# A minibinder against a *Polarella glacialis* phosphoribohydrolase

The starting design is a 66-residue minibinder that lays its second and third helices against cytokinin riboside 5'-monophosphate phosphoribohydrolase from *Polarella glacialis*.

Target sequence: MGVLSCCVYLGSSLGTSPEFAEAADAFGSLLAKHKVRVIYGGASSGCMGRLADAALGAGGDVVGVFPGGSLPAEILHQGLTESISVASMHERKEKMYELSGMFVAMPGGIGTWEEIFEIITWKKLGRHNKPVVIMNLNGYYDPILEQCRRSEEDNFMPPRDELFRVVTAVDQMEAILKG

Starting binder sequence: SEEFEELEKEFEEEFTEEQKEKIEKILSRLMKGAEKYFKEYKLSDEEQEEQTIKTMKRVFSKVKNQ

In silico complex, binder last:
Amino acid sequence: MGVLSCCVYLGSSLGTSPEFAEAADAFGSLLAKHKVRVIYGGASSGCMGRLADAALGAGGDVVGVFPGGSLPAEILHQGLTESISVASMHERKEKMYELSGMFVAMPGGIGTWEEIFEIITWKKLGRHNKPVVIMNLNGYYDPILEQCRRSEEDNFMPPRDELFRVVTAVDQMEAILKG
Amino acid sequence: SEEFEELEKEFEEEFTEEQKEKIEKILSRLMKGAEKYFKEYKLSDEEQEEQTIKTMKRVFSKVKNQ
Repeated sequence: MGVLSCCVYLGSSLGTSPEFAEAADAFGSLLAKHKVRVIYGGASSGCMGRLADAALGAGGDVVGVFPGGSLPAEILHQGLTESISVASMHERKEKMYELSGMFVAMPGGIGTWEEIFEIITWKKLGRHNKPVVIMNLNGYYDPILEQCRRSEEDNFMPPRDELFRVVTAVDQMEAILKG
Repeated sequence: SEEFEELEKEFEEEFTEEQKEKIEKILSRLMKGAEKYFKEYKLSDEEQEEQTIKTMKRVFSKVKNQ
């Protein structure tokens, strides 16, 4: 049986390359096509908004998890299937984890990195065995992956393959979604 | 199609002007997302209409329940 829900961490801006926004469009559509529920941070802007618009437009379910009271209404996506308000950033990450069968980081900033590394850390510690994927579009994550390689060499990290997979294009996700 | 005609009638008759404006804003975003999906997966005109109808029904229901 395939994955039923996917948490996606990604930027609330578009970035400078059209490839990032185009990948958000494509991944949102792909998730909806395979009836995989999208779990994300709920923003309406940037790649986050593009992912949600694409999934919803393709008939998919999209759940936004918001840090309660801290986001203005114009930032919150108004077309989501479900919106869940939580009291803190800690509860937001916990709720997103609880709702999701897998986790994907697309290009984004420090918040995206923090979120994906928390989930990777939880997997390393045995808290879950859910798939974790880094989508290295246009080499965006090459510096982080190089740090991982050095960390493996110096025995600060187990083999990367035990913790997460790396893809370089959205279409590579289809096999992973199918399980 | 008959379902489109019924949805157009529902839009005109069952929503306030404020609700109509909200529906139009949400649908504008979602149909842009749908257009790329339709092209990428090469949906037939019939499949596109079916998906569009489902999206409209979902948005109408969401706005009615607010």

Along binder helix 2, Ile26 rests on the target's Gln78, Leu30 on Leu56, Ala34 on Gly57, Tyr37 on Ser29 and Ala58, and Tyr41 on Lys33. Arg29 and Lys36 form salt bridges with the target's Asp53 and Asp25, respectively. From helix 3, Gln51 meets the target's Ala58, while Arg58 and Lys62 hydrogen-bond to its backbone.

All structures and outcomes described here are computed predictions, untested by experiment. Each trial alters the template, meaning the best design so far.

## Trial 1: Ala34 to isoleucine, Arg58 to phenylalanine

With isoleucine in place of Ala34 and phenylalanine in place of Arg58, the design is predicted to bind far worse. Ala34 lies against the target's Gly57, and Arg58 hydrogen-bonds to the backbone of Leu56 and Gly60. The variant cannot be placed reliably; crowding, lost hydrogen bonds or both may be responsible.

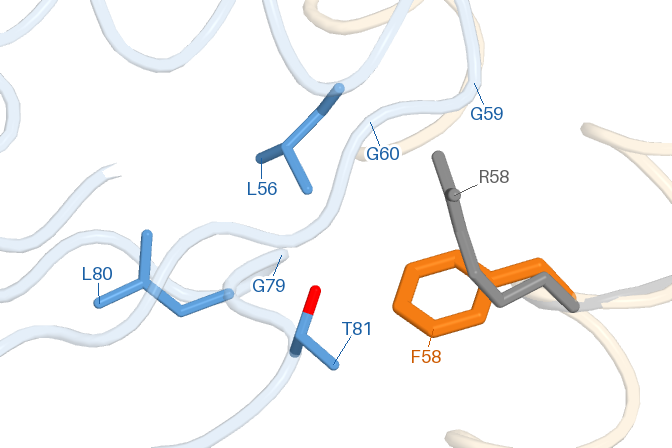
Phenylalanine (orange) in place of Arg58 (gray), overlaid on the template's pose, with target residues including Leu56 and Gly60 in blue. Throughout, dashed lines are the polar contacts of just the one model drawn; a bond that most other predictions lack is treated as absent in the text.

## Trial 2: Glu40 to alanine

Alanine in place of Glu40 is expected to give a much stronger binder, which becomes the template. Neither side chain keeps a steady hold on the target, so direct contacts do not explain the gain.

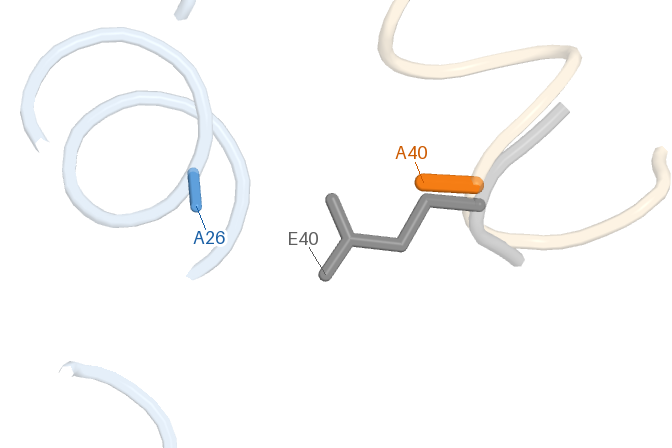
Alanine in place of Glu40, with the target's Ala26.

## Trial 3: Arg29 to glutamine

Glutamine in place of Arg29 is predicted to be very harmful. The arginine packs against the target's Ser44 and Asp53, forms a salt bridge with the latter, and hydrogen-bonds to His77 and the Ser44 backbone. Glutamine only grazes Asp53, apparently lacking the reach and charge for this network.

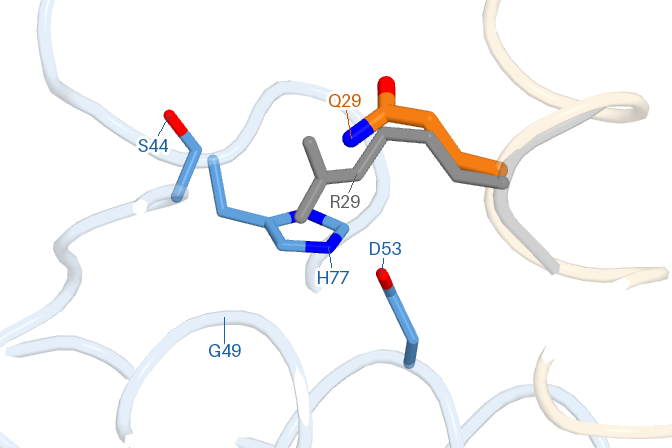
Glutamine in place of Arg29, with the target's Ser44, Asp53 and His77.

## Trial 4: Arg58 to leucine

Leucine in place of Arg58 is expected to make a much weaker binder. In the current template, the arginine hydrogen-bonds to the target's backbone at Gly59 and Gly60 and pairs with Asp61. A leucine side chain can do neither, which may be why no dependable binding arrangement emerges.

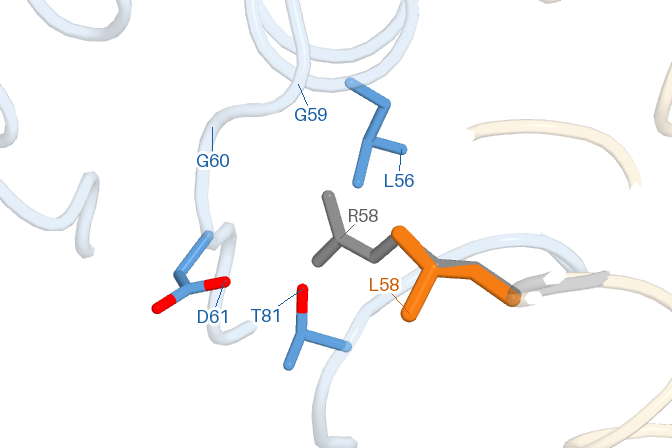
Leucine in place of Arg58, overlaid on the template's pose beside the target's Gly59, Gly60 and Asp61.

## Trial 5: Leu30 to glutamate, Arg58 to glycine

A design with glutamate in place of Leu30 and glycine in place of Arg58 is predicted to bind far worse. Its position on the target is uncertain. Glutamate puts a charge where leucine met the target's nonpolar Leu56, while glycine removes the arginine's bonds and tends to loosen helices. Either could account for the loss.

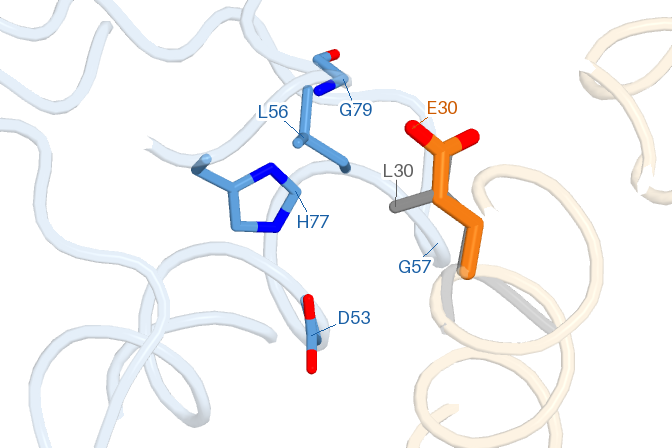
Glutamate in place of Leu30, overlaid on the template's pose beside the target's Asp53 and Leu56.

## Trial 6: Lys22 to glutamine, Gln51 to asparagine

Together, glutamine in place of Lys22 and asparagine in place of Gln51 are predicted to be helpful, and both enter the template. Position 22 gives up a marginal contact with the target's Gln78. Gln51 only brushes the target from Gly57 to Gly59, whereas the shorter asparagine hydrogen-bonds to the Gly57 backbone. That bond is a plausible source of the gain, though neither replacement is tried alone.

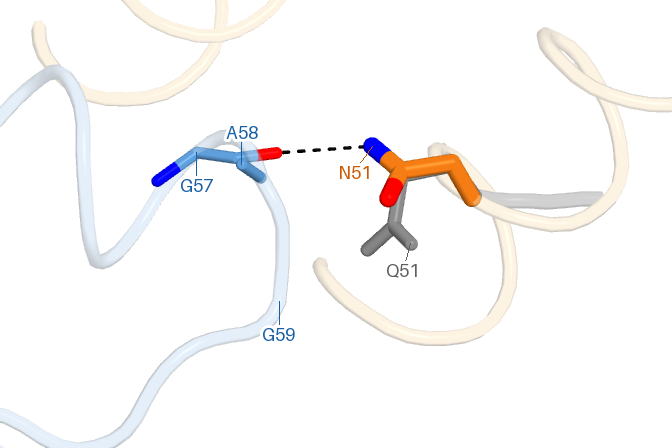
Asparagine in place of Gln51, with the target's Gly57, Ala58 and Gly59.

## Trial 7: Arg29 to phenylalanine, Leu30 to methionine

Phenylalanine in place of Arg29, with methionine in place of Leu30, is expected to yield a far weaker binder. The variant finds no convincing seat. Phenylalanine cannot reproduce the arginine's bonds to the target's Ser44 and Asp53, and methionine may fit Leu56 differently, but their effects cannot be separated.

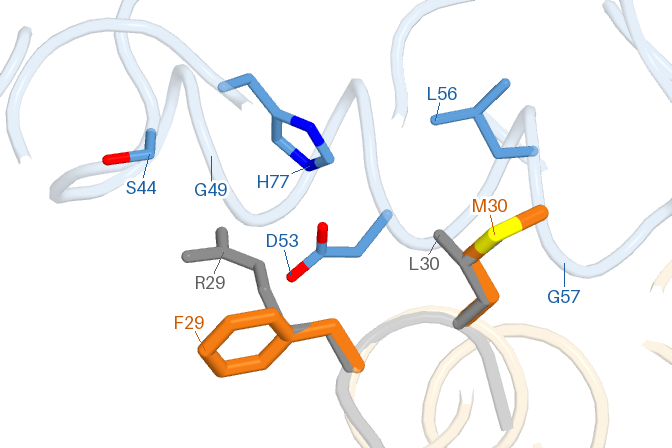
Phenylalanine and methionine in place of Arg29 and Leu30, with the target's Ser44, Asp53 and Leu56.

## Trial 8: Arg58 to isoleucine

With isoleucine in place of Arg58, the design is predicted to bind much worse. The links to the target's Gly59, Gly60 and Asp61 vanish, and isoleucine makes no lasting contact. Elsewhere, binder Arg29 stops packing against Ser44. Binder Lys54 gains a hydrogen bond to the Gly59 backbone, evidently too little to compensate.

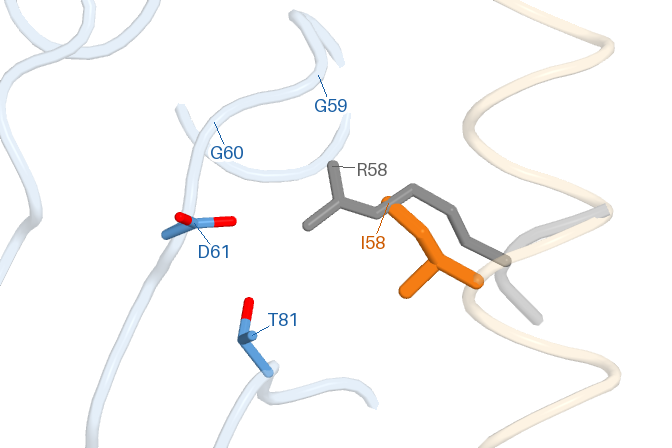
Isoleucine in place of Arg58, with the target's Gly59, Gly60 and Asp61.

## Trial 9: Lys36 to arginine, Tyr41 to tryptophan

The pairing of arginine in place of Lys36 and tryptophan in place of Tyr41 is predicted to be very harmful. Arg36 keeps the salt bridge to the target's Asp25 but now presses against Arg50, an already close positive charge. Trp41 touches the target's Leu30 as well as Lys33, and binder Arg29 gains contacts with His77. Repulsion or excess bulk may outweigh these additions, but the contacts do not settle the cause.

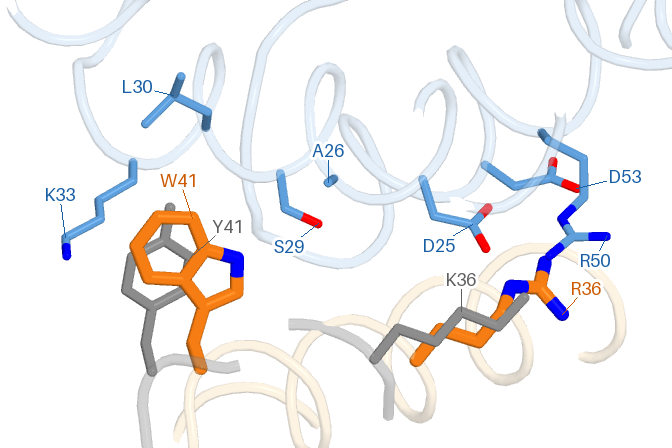
Arginine and tryptophan in place of Lys36 and Tyr41, with the target's Asp25, Leu30, Lys33 and Arg50.

## Trial 10: Ala34 to histidine, Tyr41 to glutamine

Histidine in place of Ala34 and glutamine in place of Tyr41 are expected to produce a much weaker binder. Histidine stays against the target's Gly57 and hydrogen-bonds to its backbone, but binder Asn51 loses its own bond there. Gln41 lets go of the target's Lys33, and binder Tyr37 leaves Ser29 and meets Gly57. The larger residue at 34 may shift the helix, and the missing aromatic ring at 41 may also matter.

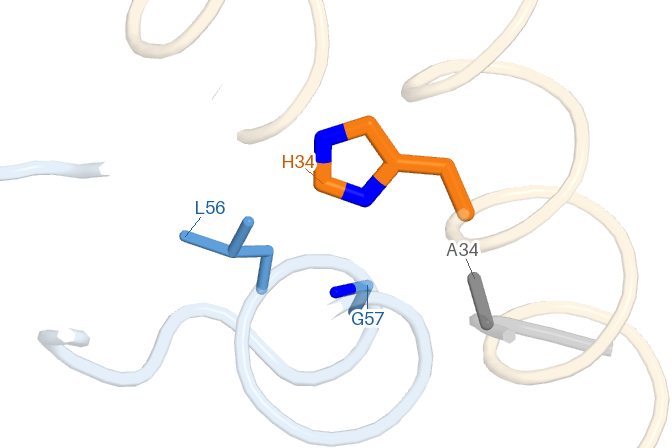
Histidine in place of Ala34, with the target's Leu56 and Gly57.

## Trial 11: Leu30 to threonine, Arg58 to isoleucine

Carrying threonine in place of Leu30 and isoleucine in place of Arg58, the design is predicted to bind far worse. No trustworthy placement results. Isoleucine alone already forfeits the bonds to the target's Gly59, Gly60 and Asp61, so the cost of threonine opposite Leu56 is unclear.

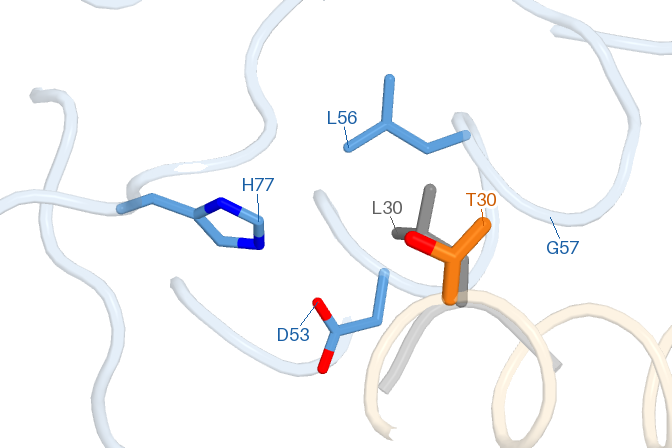
Threonine in place of Leu30, with the target's Asp53 and Leu56.

## Trial 12: Gly33 to proline

Proline in place of Gly33 is predicted to be harmless but no real help, so the template keeps glycine. Glycine skims the target's Asp53 and Ala54, whereas proline sits against Asp53. Binder Leu30 also reaches Asp53 and Lys54 bonds to Gly59, while Tyr37 loses Ser29. That loss, or the strain proline usually brings to a helix, may offset the new contacts.

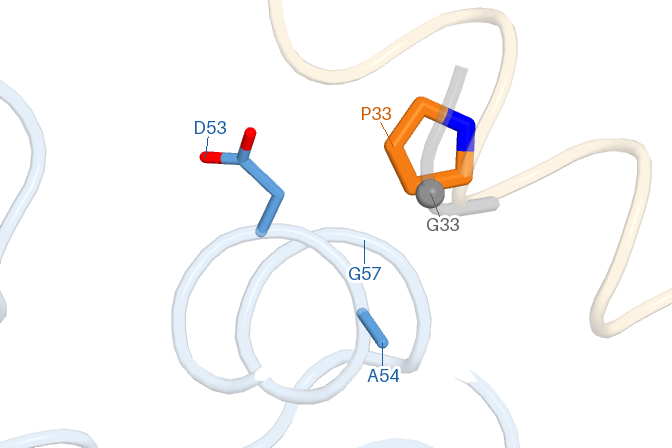
Proline in place of Gly33, with the target's Asp53, Ala54 and Gly57.

## Trial 13: Leu30 to serine

Serine in place of Leu30 is expected to make a weaker binder. Packing against the target's Leu56 dwindles to glancing contacts with Asp53, Leu56 and Gly57, and binder Arg58 loses its hydrogen bond to Gly60. This lone replacement suggests that position 30 benefits from nonpolar bulk.

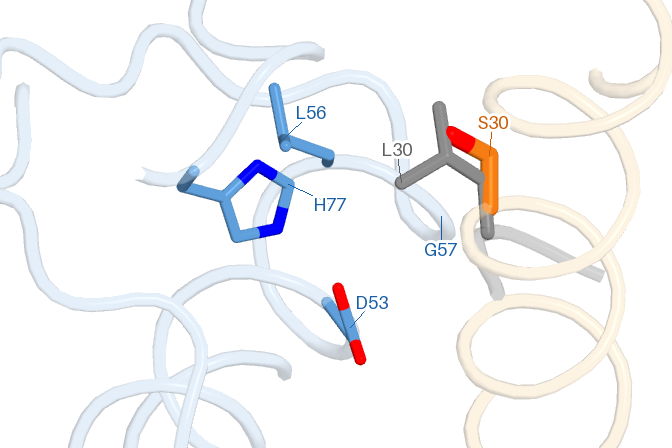
Serine in place of Leu30, with the target's Asp53, Leu56 and Gly57.

## Trial 14: Thr55 to valine

With valine in place of Thr55, the design is predicted to bind better and becomes the template. Threonine hardly reaches the target's Leu56 and Gly57, but valine settles onto Gly57. Binder Asn51 now also packs against Ala58, and Lys54 lies against Gly59 and hydrogen-bonds to its backbone. Exchanging a hydroxyl for a methyl group probably lets helix 3 sit more snugly.

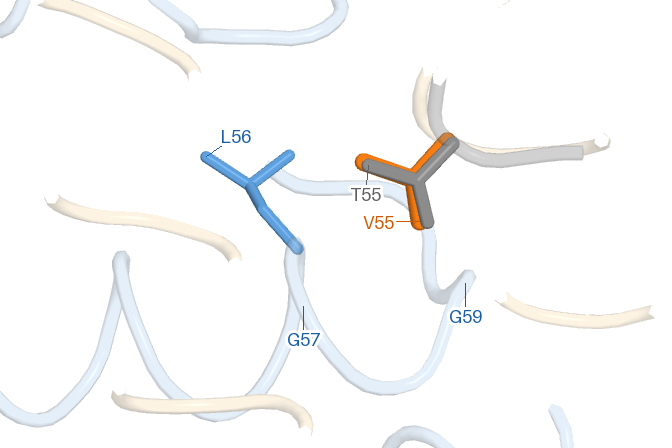
Valine in place of Thr55, with the target's Leu56, Gly57 and Gly59.

## Trial 15: Arg58 to valine

Valine in place of Arg58 is predicted to be strongly harmful. It makes no persistent contact to replace the bonds to the target's Gly59, Gly60 and Asp61. The side chain that suits position 55 seems too short and nonpolar one helical turn away.

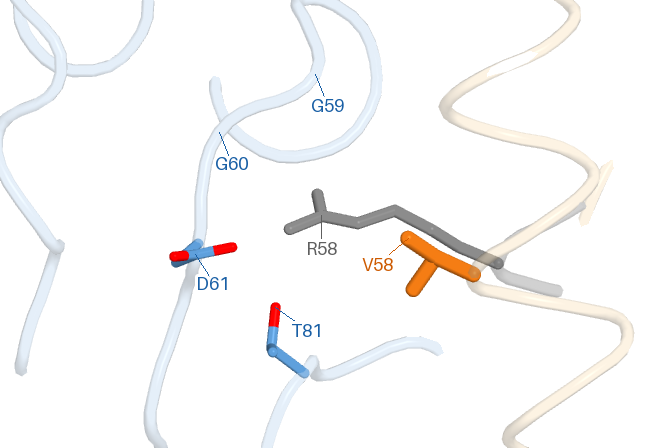
Valine in place of Arg58, with the target's Gly59, Gly60 and Asp61.

## Trial 16: Arg58 to tyrosine

The design with tyrosine in place of Arg58 is predicted to bind worse. Tyrosine trades the arginine's partners for packing against the target's Leu56 and backbone hydrogen bonds at Gly79, Leu80 and Thr81, while binder Asn51 slips off Ala58. The new contacts may explain why the loss is milder than with aliphatic residues, though they do not appear to match the arginine's network.

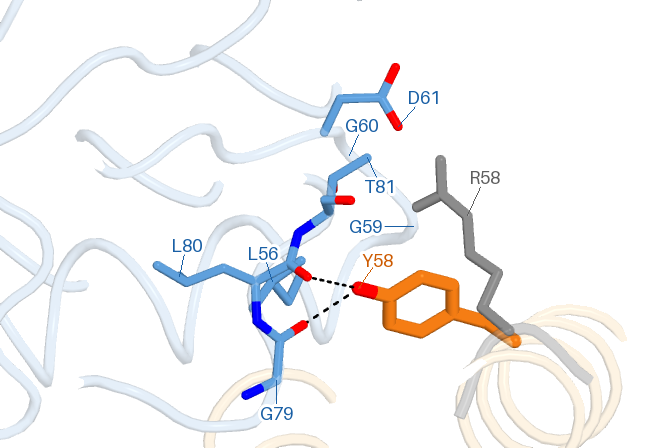
Tyrosine in place of Arg58, with the target's Leu56, Asp61, Gly79, Leu80 and Thr81.

## Trial 17: Asn51 to histidine

Histidine in place of Asn51 is expected to give a far weaker binder. Asparagine hydrogen-bonds to the target's Gly57 backbone and rests on Ala58, whereas histidine only bonds to the Ala58 backbone. Its ring probably fits less well at the end of this target helix than the compact amide does.

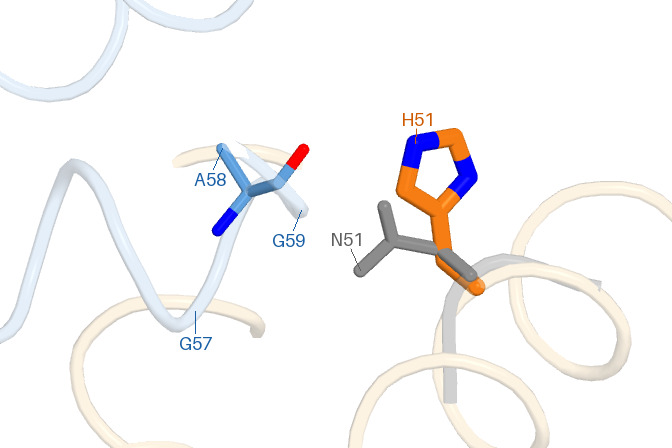
Histidine in place of Asn51, with the target's Gly57, Ala58 and Gly59.

## The final design

The best design is the template from trial 14, with glutamine in place of Lys22, alanine in place of Glu40, asparagine in place of Gln51 and valine in place of Thr55. It is predicted to bind far better than the starting design, and its interface is modelled with confidence.

Final sequence: SEEFEELEKEFEEEFTEEQKEQIEKILSRLMKGAEKYFKAYKLSDEEQEENTIKVMKRVFSKVKNQ

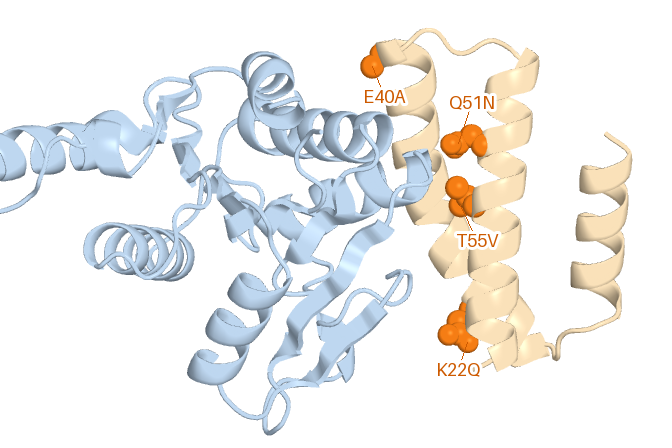
The final complex, with the target pale blue, the binder pale orange and side chains that differ from the start as orange spheres.

## What this target wants

The predictions favor a binder that covers the target's helix end and loop from Leu56 to Gly60, flanked by two arginines. Binder Arg29 pairs with Asp53 and Arg58 with Asp61, and each also bonds to nearby target backbone. Between them, the preferred binder residues are a nonpolar leucine at 30 against Leu56, compact alanine at 34 and valine at 55 against Gly57, and a short amide at 51 that reaches the Gly57 backbone.

Lys36 and Tyr41 of the binder are worth keeping opposite Asp25 and Lys33, although the evidence for them, as for Ala34, comes only from paired replacements. Alanine is strongly favored over glutamate at 40, despite making no steady contact.

The models argue against replacing either arginine with an uncharged residue, especially an aliphatic one at 58, against a small polar residue at 30, and against histidine at 51. Larger side chains that add contacts do not necessarily improve predicted binding.